Recognition of a strand edge on a Dietzia hydrolase

An exposed β-strand offers backbone hydrogen bonds, but a partner must displace water to make them and accommodate the surrounding side chains. On this target, an alpha/beta hydrolase from an unclassified Dietzia, such a strand lies beside helices that mix nonpolar residues with arginines. The starting partner was an 85-residue minibinder. Every structure and outcome described here was computed, and none was measured in a laboratory.

Target sequence: SGTAPVERTGQGAAGRMTTTKSAARRRTPWQKVLLQPWPLRPRDVEARTRLAYGPDARATRFDLYTGRGTESIRGVVIHIHGGHFRAGGPSRESRAMLFDHALRGWAAISTTYHLSSTPEAGFPQHLVDVKRLIRWIRTEGPAHGIPADAPIVVAGSSAGAHIAMMTALTAGDPRFQPGFEDLDTSLAGAIGLYGYYGRLGAATKDLSDPVRHPAEGAPPIAIIHGTDDMYTPVKGSRRLVRHLRGGSSNPVVYAELPGAQHGFDAVQSARYLAVIAALRRFTEPLAGSGVMSPR

Starting binder sequence: MAKNTHYEARLKNGLARVTARGPGGSAPVSVLEKMLEALEKVAKAEGAEVRPSDDPNVFEVDLSDIKDQDKLALRLLMAAALSDL

Co-folded model of the target and the binder:
Amino acid sequence: SGTAPVERTGQGAAGRMTTTKSAARRRTPWQKVLLQPWPLRPRDVEARTRLAYGPDARATRFDLYTGRGTESIRGVVIHIHGGHFRAGGPSRESRAMLFDHALRGWAAISTTYHLSSTPEAGFPQHLVDVKRLIRWIRTEGPAHGIPADAPIVVAGSSAGAHIAMMTALTAGDPRFQPGFEDLDTSLAGAIGLYGYYGRLGAATKDLSDPVRHPAEGAPPIAIIHGTDDMYTPVKGSRRLVRHLRGGSSNPVVYAELPGAQHGFDAVQSARYLAVIAALRRFTEPLAGSGVMSPR
Amino acid sequence: MAKNTHYEARLKNGLARVTARGPGGSAPVSVLEKMLEALEKVAKAEGAEVRPSDDPNVFEVDLSDIKDQDKLALRLLMAAALSDL
Repeated sequence: SGTAPVERTGQGAAGRMTTTKSAARRRTPWQKVLLQPWPLRPRDVEARTRLAYGPDARATRFDLYTGRGTESIRGVVIHIHGGHFRAGGPSRESRAMLFDHALRGWAAISTTYHLSSTPEAGFPQHLVDVKRLIRWIRTEGPAHGIPADAPIVVAGSSAGAHIAMMTALTAGDPRFQPGFEDLDTSLAGAIGLYGYYGRLGAATKDLSDPVRHPAEGAPPIAIIHGTDDMYTPVKGSRRLVRHLRGGSSNPVVYAELPGAQHGFDAVQSARYLAVIAALRRFTEPLAGSGVMSPR
Repeated sequence: MAKNTHYEARLKNGLARVTARGPGGSAPVSVLEKMLEALEKVAKAEGAEVRPSDDPNVFEVDLSDIKDQDKLALRLLMAAALSDL
């Protein structure tokens, strides 16, 4: 087997070294790489799971990852899962990106939100949910070591990218902040991964389509999309980028990756590791003045 | 990252096209000069060369001999985006 049991064999491999020459543990036949579960949490990343940002036991919970021994949280990165607004959960996509940021001093969050039978039926509740999480961060975050003024970056995958971009484009909009209309929900940045960026049904088209909101208030935005994505065509990202280019005073960073499949952040591929490195470079200057990152 | 500037990288058939544009469709010359310098540094470190294209806002880098093309294309993009810091 190509898997040297060196790290594991400090204790266990000595007793079976002659009998399991052909064993392929986690490493796989290489076919299993395509179906591997999400990446394991590094031992230097602490997790506090199922924290509540609202009353719903499933829909308003999040997992919080921080690096062991982090003395000063530099910012918050929130990931919003996909699943067509009707499925999914915090363990699905972009876990490695969250762990990478946690190891670099960020409070890394994977959140839930209210799911719905259709995207139209769920709008705007899922957007309000993310705004409520931002409220939690500003009001309850200090008890968890998160400065009240920490920069917040919101990332999303597929349907979650829609929510991330809507959050970025509607900062402070009271229509999406019932009960906390005066809270500053502006973002330091937003990230969209293979997102859907169109309207969520005809009845909500004027409110749910990201390009119907002014780009002038947009934070720095990074968008990454596979040119051959068969589930969310790349043209949606191109349309959103054109809108941002027409109005945003902040940078937009956009990459098209040939052959990237929908859900490329669900497994640890060479492509996704390269994406994580790029996202780290995108977020590093957003953490604050005077912070230098490796290149 | 320069104000009002959008940075793109499109990798196709081993060719990375790295672009910077402002609201009117072009980026200031000073932005493009800093971007080119940053792209050349990254490309040279990996044994690739930066070429101009028909569009002064677009630079091309042939990555056909590069093993991890996605990684280098993304490094080029981020070097361009951060070149004006």

In the starting model, the binder's first strand paired with the target's strand from V252 to E256. The binder's second helix lay against that target strand and against the target helix bearing R271, A274, A278 and F282. Each round made one or two substitutions in the baseline, the best design up to that point, and was judged against it.

1. Y7→F and A79→L were made together. Y7, in the binder's first strand, shared backbone hydrogen bonds with target V252 and Y254, while A79, in its second helix, had no lasting target contact. With both substitutions, the binder was predicted to rank far below the baseline. No reliable complex emerged, so the contacts could not show whether the lost hydroxyl, the added bulk or both were responsible.

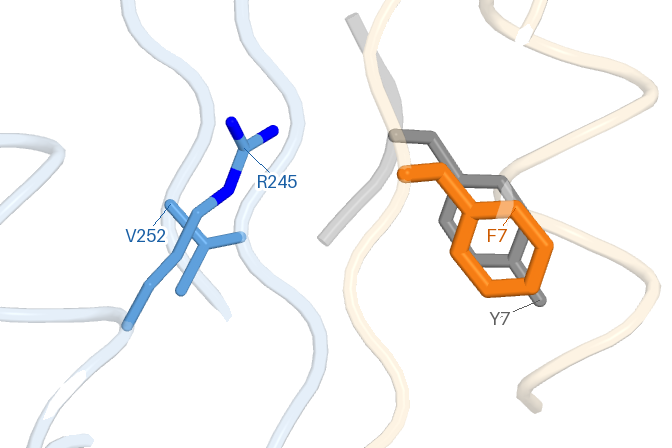
Y7→F beside target R245 and V252, with the old side chain in gray, the new one in orange and target residues in blue. The close-ups each come from a single predicted structure, whose polar contacts are dashed; the text follows the consensus of the predictions, so the two can differ.

2. K71→E reversed a charge in the binder's second helix, where lysine rested against target A274. Carrying it, the binder formed an interaction predicted to match that of the baseline, and the substitution was not kept. Glutamate still met A274, and binder K3 gained a hydrogen bond to target N250. The contact with alanine probably relied on methylene groups, which both side chains supply.

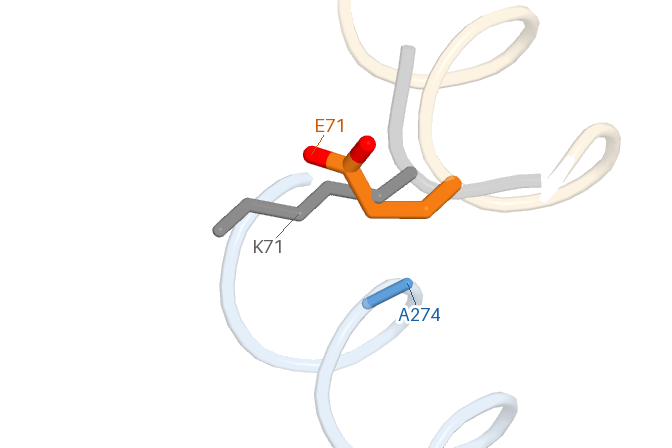
K71→E and target A274.

3. L82→I altered a residue late in the second helix that leaned on target R281. The variant, modelled in complex with the target, seemed a much weaker binder than the baseline. Isoleucine only grazed R281. Branching closer to the backbone may have shortened its reach and suited the helix less well.

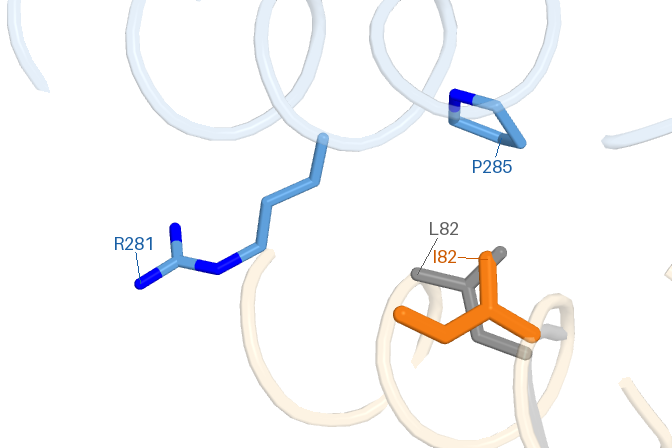
L82→I with target R281 and P285.

4. N4→V and P23→I changed two binder loops. N4 lay against target S249 and shared a backbone hydrogen bond with it, while P23 just brushed target R245. With this pair, the binder was predicted to rank alongside the baseline, which stayed in place. V4 made no steady contact, I23 only skimmed the target, and binder M1 left target P251 and F282. Binder T5 settled against target S249 and N250, perhaps offsetting the losses.

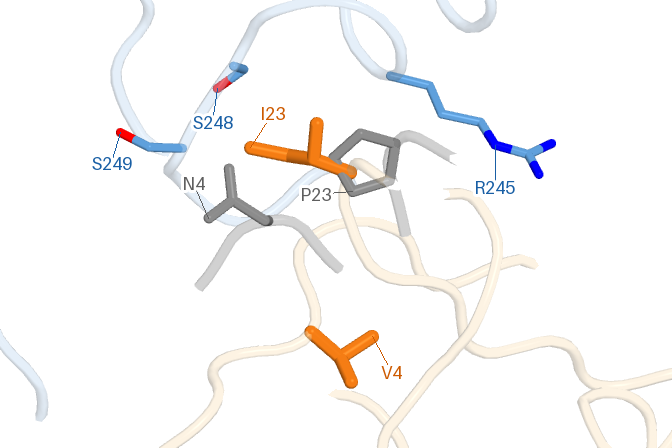
N4→V and P23→I with target R245, S248 and S249.

5. D70→F was combined with K71→E in the second helix. D70 had touched target L257 and formed a salt bridge with R271, and K71 had touched target A274. Carrying both, the binder formed an interaction predicted to be stronger, and it became the baseline. F70 gave up the salt bridge but nestled among target L257, A260, R271, A274 and V275. E71 stayed on A274, and binder R21 came against target R245. Since K71→E alone had made little difference, the gain probably came from the aromatic ring covering this largely nonpolar patch.

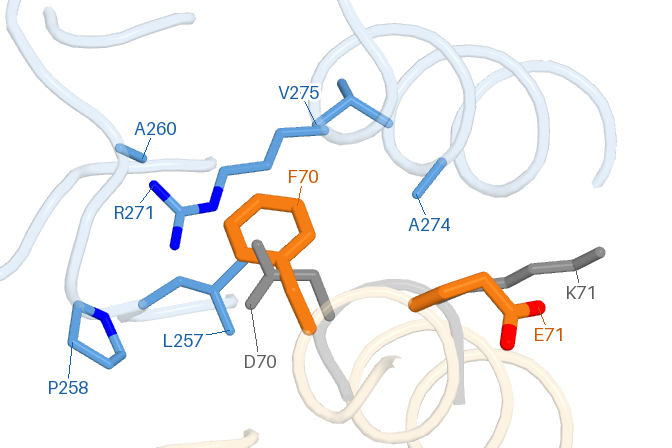
D70→F and K71→E with target L257, P258, A260, R271, A274 and V275.

6. A9→E put a charge in the first strand, where alanine had made backbone hydrogen bonds with target Y254 and E256. Modelled with the target, this variant appeared to bind far more weakly than the baseline. The backbone bonds survived and binder F70 reached target P258, but binder R21 lost its packing against target R245, and binder R75 approached the like-charged target R281. A plausible cause was the cost of placing a carboxylate in a partly buried, nonpolar setting.

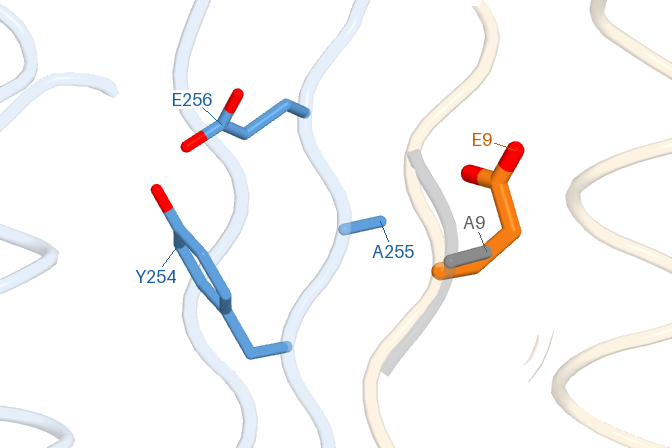
A9→E opposite target Y254, A255 and E256.

7. A2→F and G22→E enlarged two loop residues that had made only glancing contact, with target P251 and R245 respectively. With these substitutions, the binder ranked far below the baseline in predicted binding. It could not be placed on the target with confidence. Losing glycine can strain a turn, but neither substitution was tested alone, and the cause remained open.

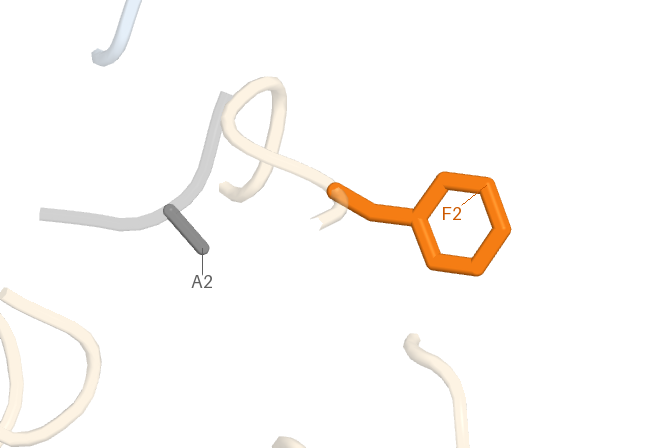
A2→F, with the variant laid onto the earlier design's pose and no target residue near enough to draw.

8. E71→D and M78→I both fell in the second helix, where E71 met target A274 and M78 lay across target A278, R281 and F282. Carrying the two, the binder was expected to interact much more weakly than the baseline. The prediction gave no dependable binding geometry. Aspartate and isoleucine both favor helices less than the residues they replaced, and isoleucine lacks methionine's flexible reach, so either could have contributed.

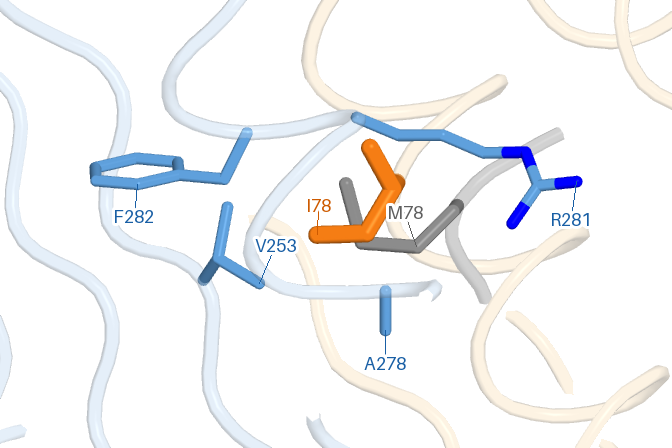
M78→I with target V253, A278, R281 and F282.

9. A9→V added two methyl groups to the strand residue whose backbone paired with target Y254 and E256. The modelled variant seemed a stronger binder and became the new baseline. Valine preserved the pairing and added side-chain contact with target A255. Its preference for β-strands and its compact nonpolar shape probably suited a space that alanine underfilled and in which glutamate's charge was costly.

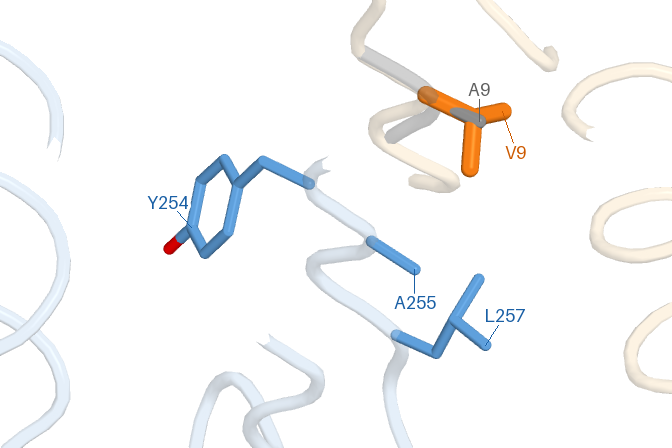
A9→V with target Y254, A255 and L257.

10. E8→D shortened a strand residue that, in this baseline, lay against target Y254 and formed a salt bridge with R245. With E8→D, the binder was predicted to rank below the baseline. Aspartate kept the Y254 contact but lost the salt bridge, suggesting that the charge needed glutamate's extra methylene to reach its partner.

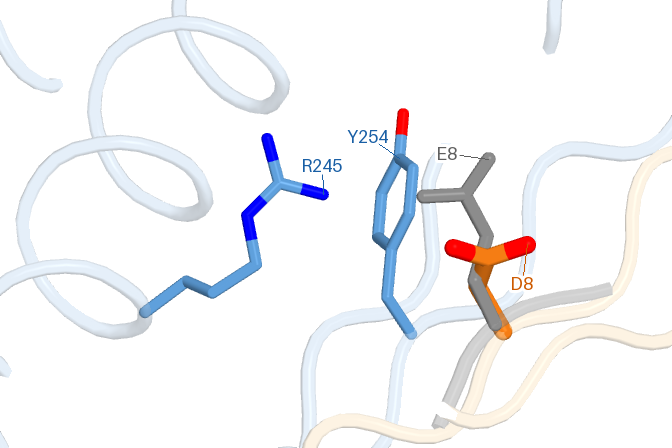
E8→D beside target R245 and Y254.

11. T5→Y placed an aromatic ring at the start of the first strand, where threonine's backbone bonded to target V252. Carrying it, the binder formed an interaction computed to be weaker than that of the baseline. The V252 bond remained, but binder M1 lost target P251 and F282, and binder N4 lost its backbone bond to target S249. The larger residue may have displaced the neighboring N-terminal segment.

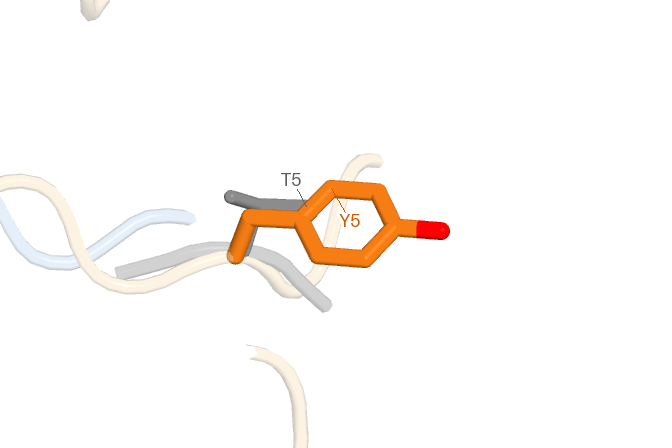
T5→Y, with no target residue close enough to be shown.

12. R10→Q removed a positive charge from the first strand. R10 had lain against target E256 and formed a salt bridge with it, while also sitting near the like-charged target R238. In the modelled complex, the variant appeared a weaker binder than the baseline. Glutamine still touched E256 without the salt bridge, and binder E8 now lay close to that same acidic residue. Arginine's attraction to E256 had apparently outweighed any repulsion from R238.

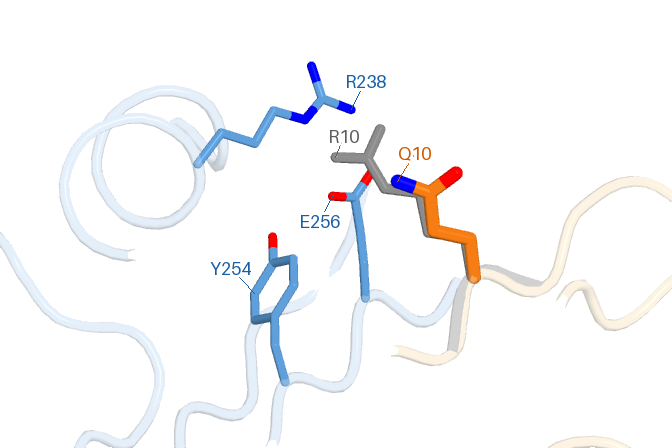
R10→Q with target R238, Y254 and E256.

13. R10→W replaced the same arginine, the partner of target E256, with a large neutral ring system. With tryptophan there, the binder was predicted to rank far below the baseline. No trustworthy arrangement of the complex was found, leaving no contacts to interpret. The milder loss with glutamine suggested that bulk or shape added to the cost of removing the charge.

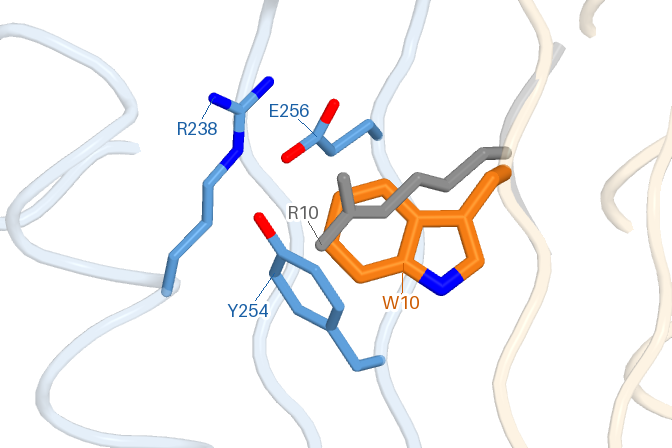
R10→W with target R238, Y254 and E256.

14. F70→K and R75→V were paired in the second helix. F70 had covered the target patch around L257 and V275, whereas R75 scarcely reached target R281. Carrying both, the binder formed an interaction predicted to be far weaker than that of the baseline. K70 left the patch for target P258 and G259, hydrogen bonding to the P258 backbone with its charge near target R271. V75 remained marginal, and binder L11 lost a contact it had by then made with target L257. Uncovering the patch was a plausible cause, although the two substitutions were not separated.

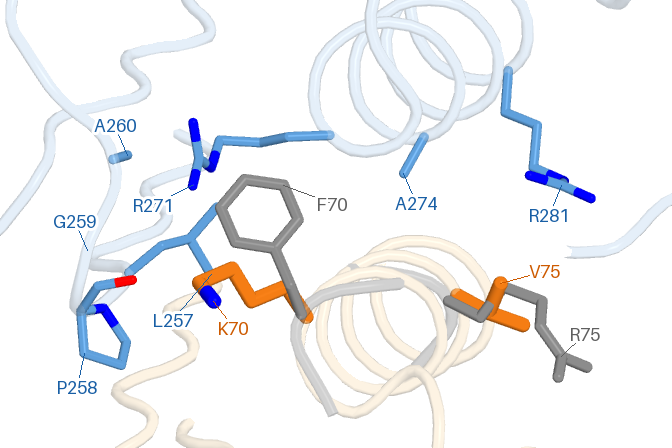
F70→K and R75→V with target L257, P258, G259, A260, R271, A274 and R281.

15. R10→K exchanged the arginine that paired with target E256 for another cation. Modelled with the target, the variant seemed no different as a binder, and the baseline was retained. Lysine lay against E256 and near target R238, though it showed no salt bridge. Set beside glutamine and tryptophan, it suggested that positive charge here mattered more than a particular bridging geometry.

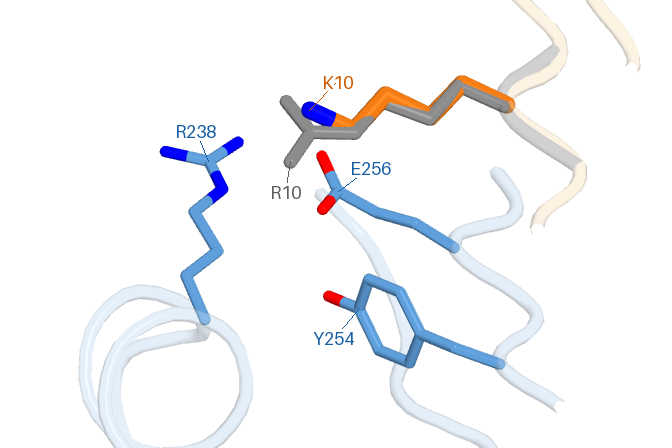
R10→K with target R238, Y254 and E256.

The best design was the baseline established in round 9, carrying A9→V, D70→F and K71→E. Its interface was modelled with confidence, and its predicted binding ranked far above that of the starting design.

Final binder sequence: MAKNTHYEVRLKNGLARVTARGPGGSAPVSVLEKMLEALEKVAKAEGAEVRPSDDPNVFEVDLSDIKDQFELALRLLMAAALSDL

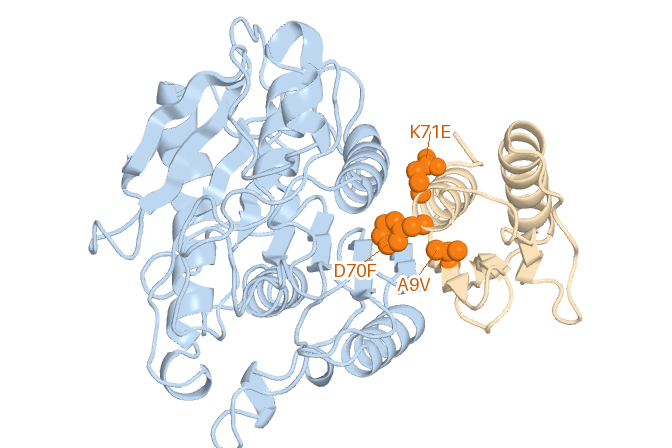
The whole final complex, with the target in pale blue, the binder in pale orange and the side chains that differ from the start as orange spheres.

For this target, the predictions favored a binder strand paired with target V252, Y254 and E256 through the backbone of positions 5, 7, 9 and 11. Along it, they preferred a compact nonpolar residue at 9, an acid at 8 long enough to reach target R245, and arginine or lysine at 10 beside target E256. On the binder's helix, they favored phenylalanine at 70 over the patch around target L257 and V275, and leucine at 82 against target R281. Binder L74, L77 and M78 supplied the nonpolar contacts in between, although none was varied alone, and position 71 accepted either lysine or glutamate.

The predictions disfavored glutamate at binder position 9, a shorter acid at 8, the neutral residues tried at 10, tyrosine at 5 and isoleucine at 82. They also weighed heavily against Y7→F with A79→L, A2→F with G22→E, E71→D with M78→I, and F70→K with R75→V, though those warnings applied only to the pairs as tested.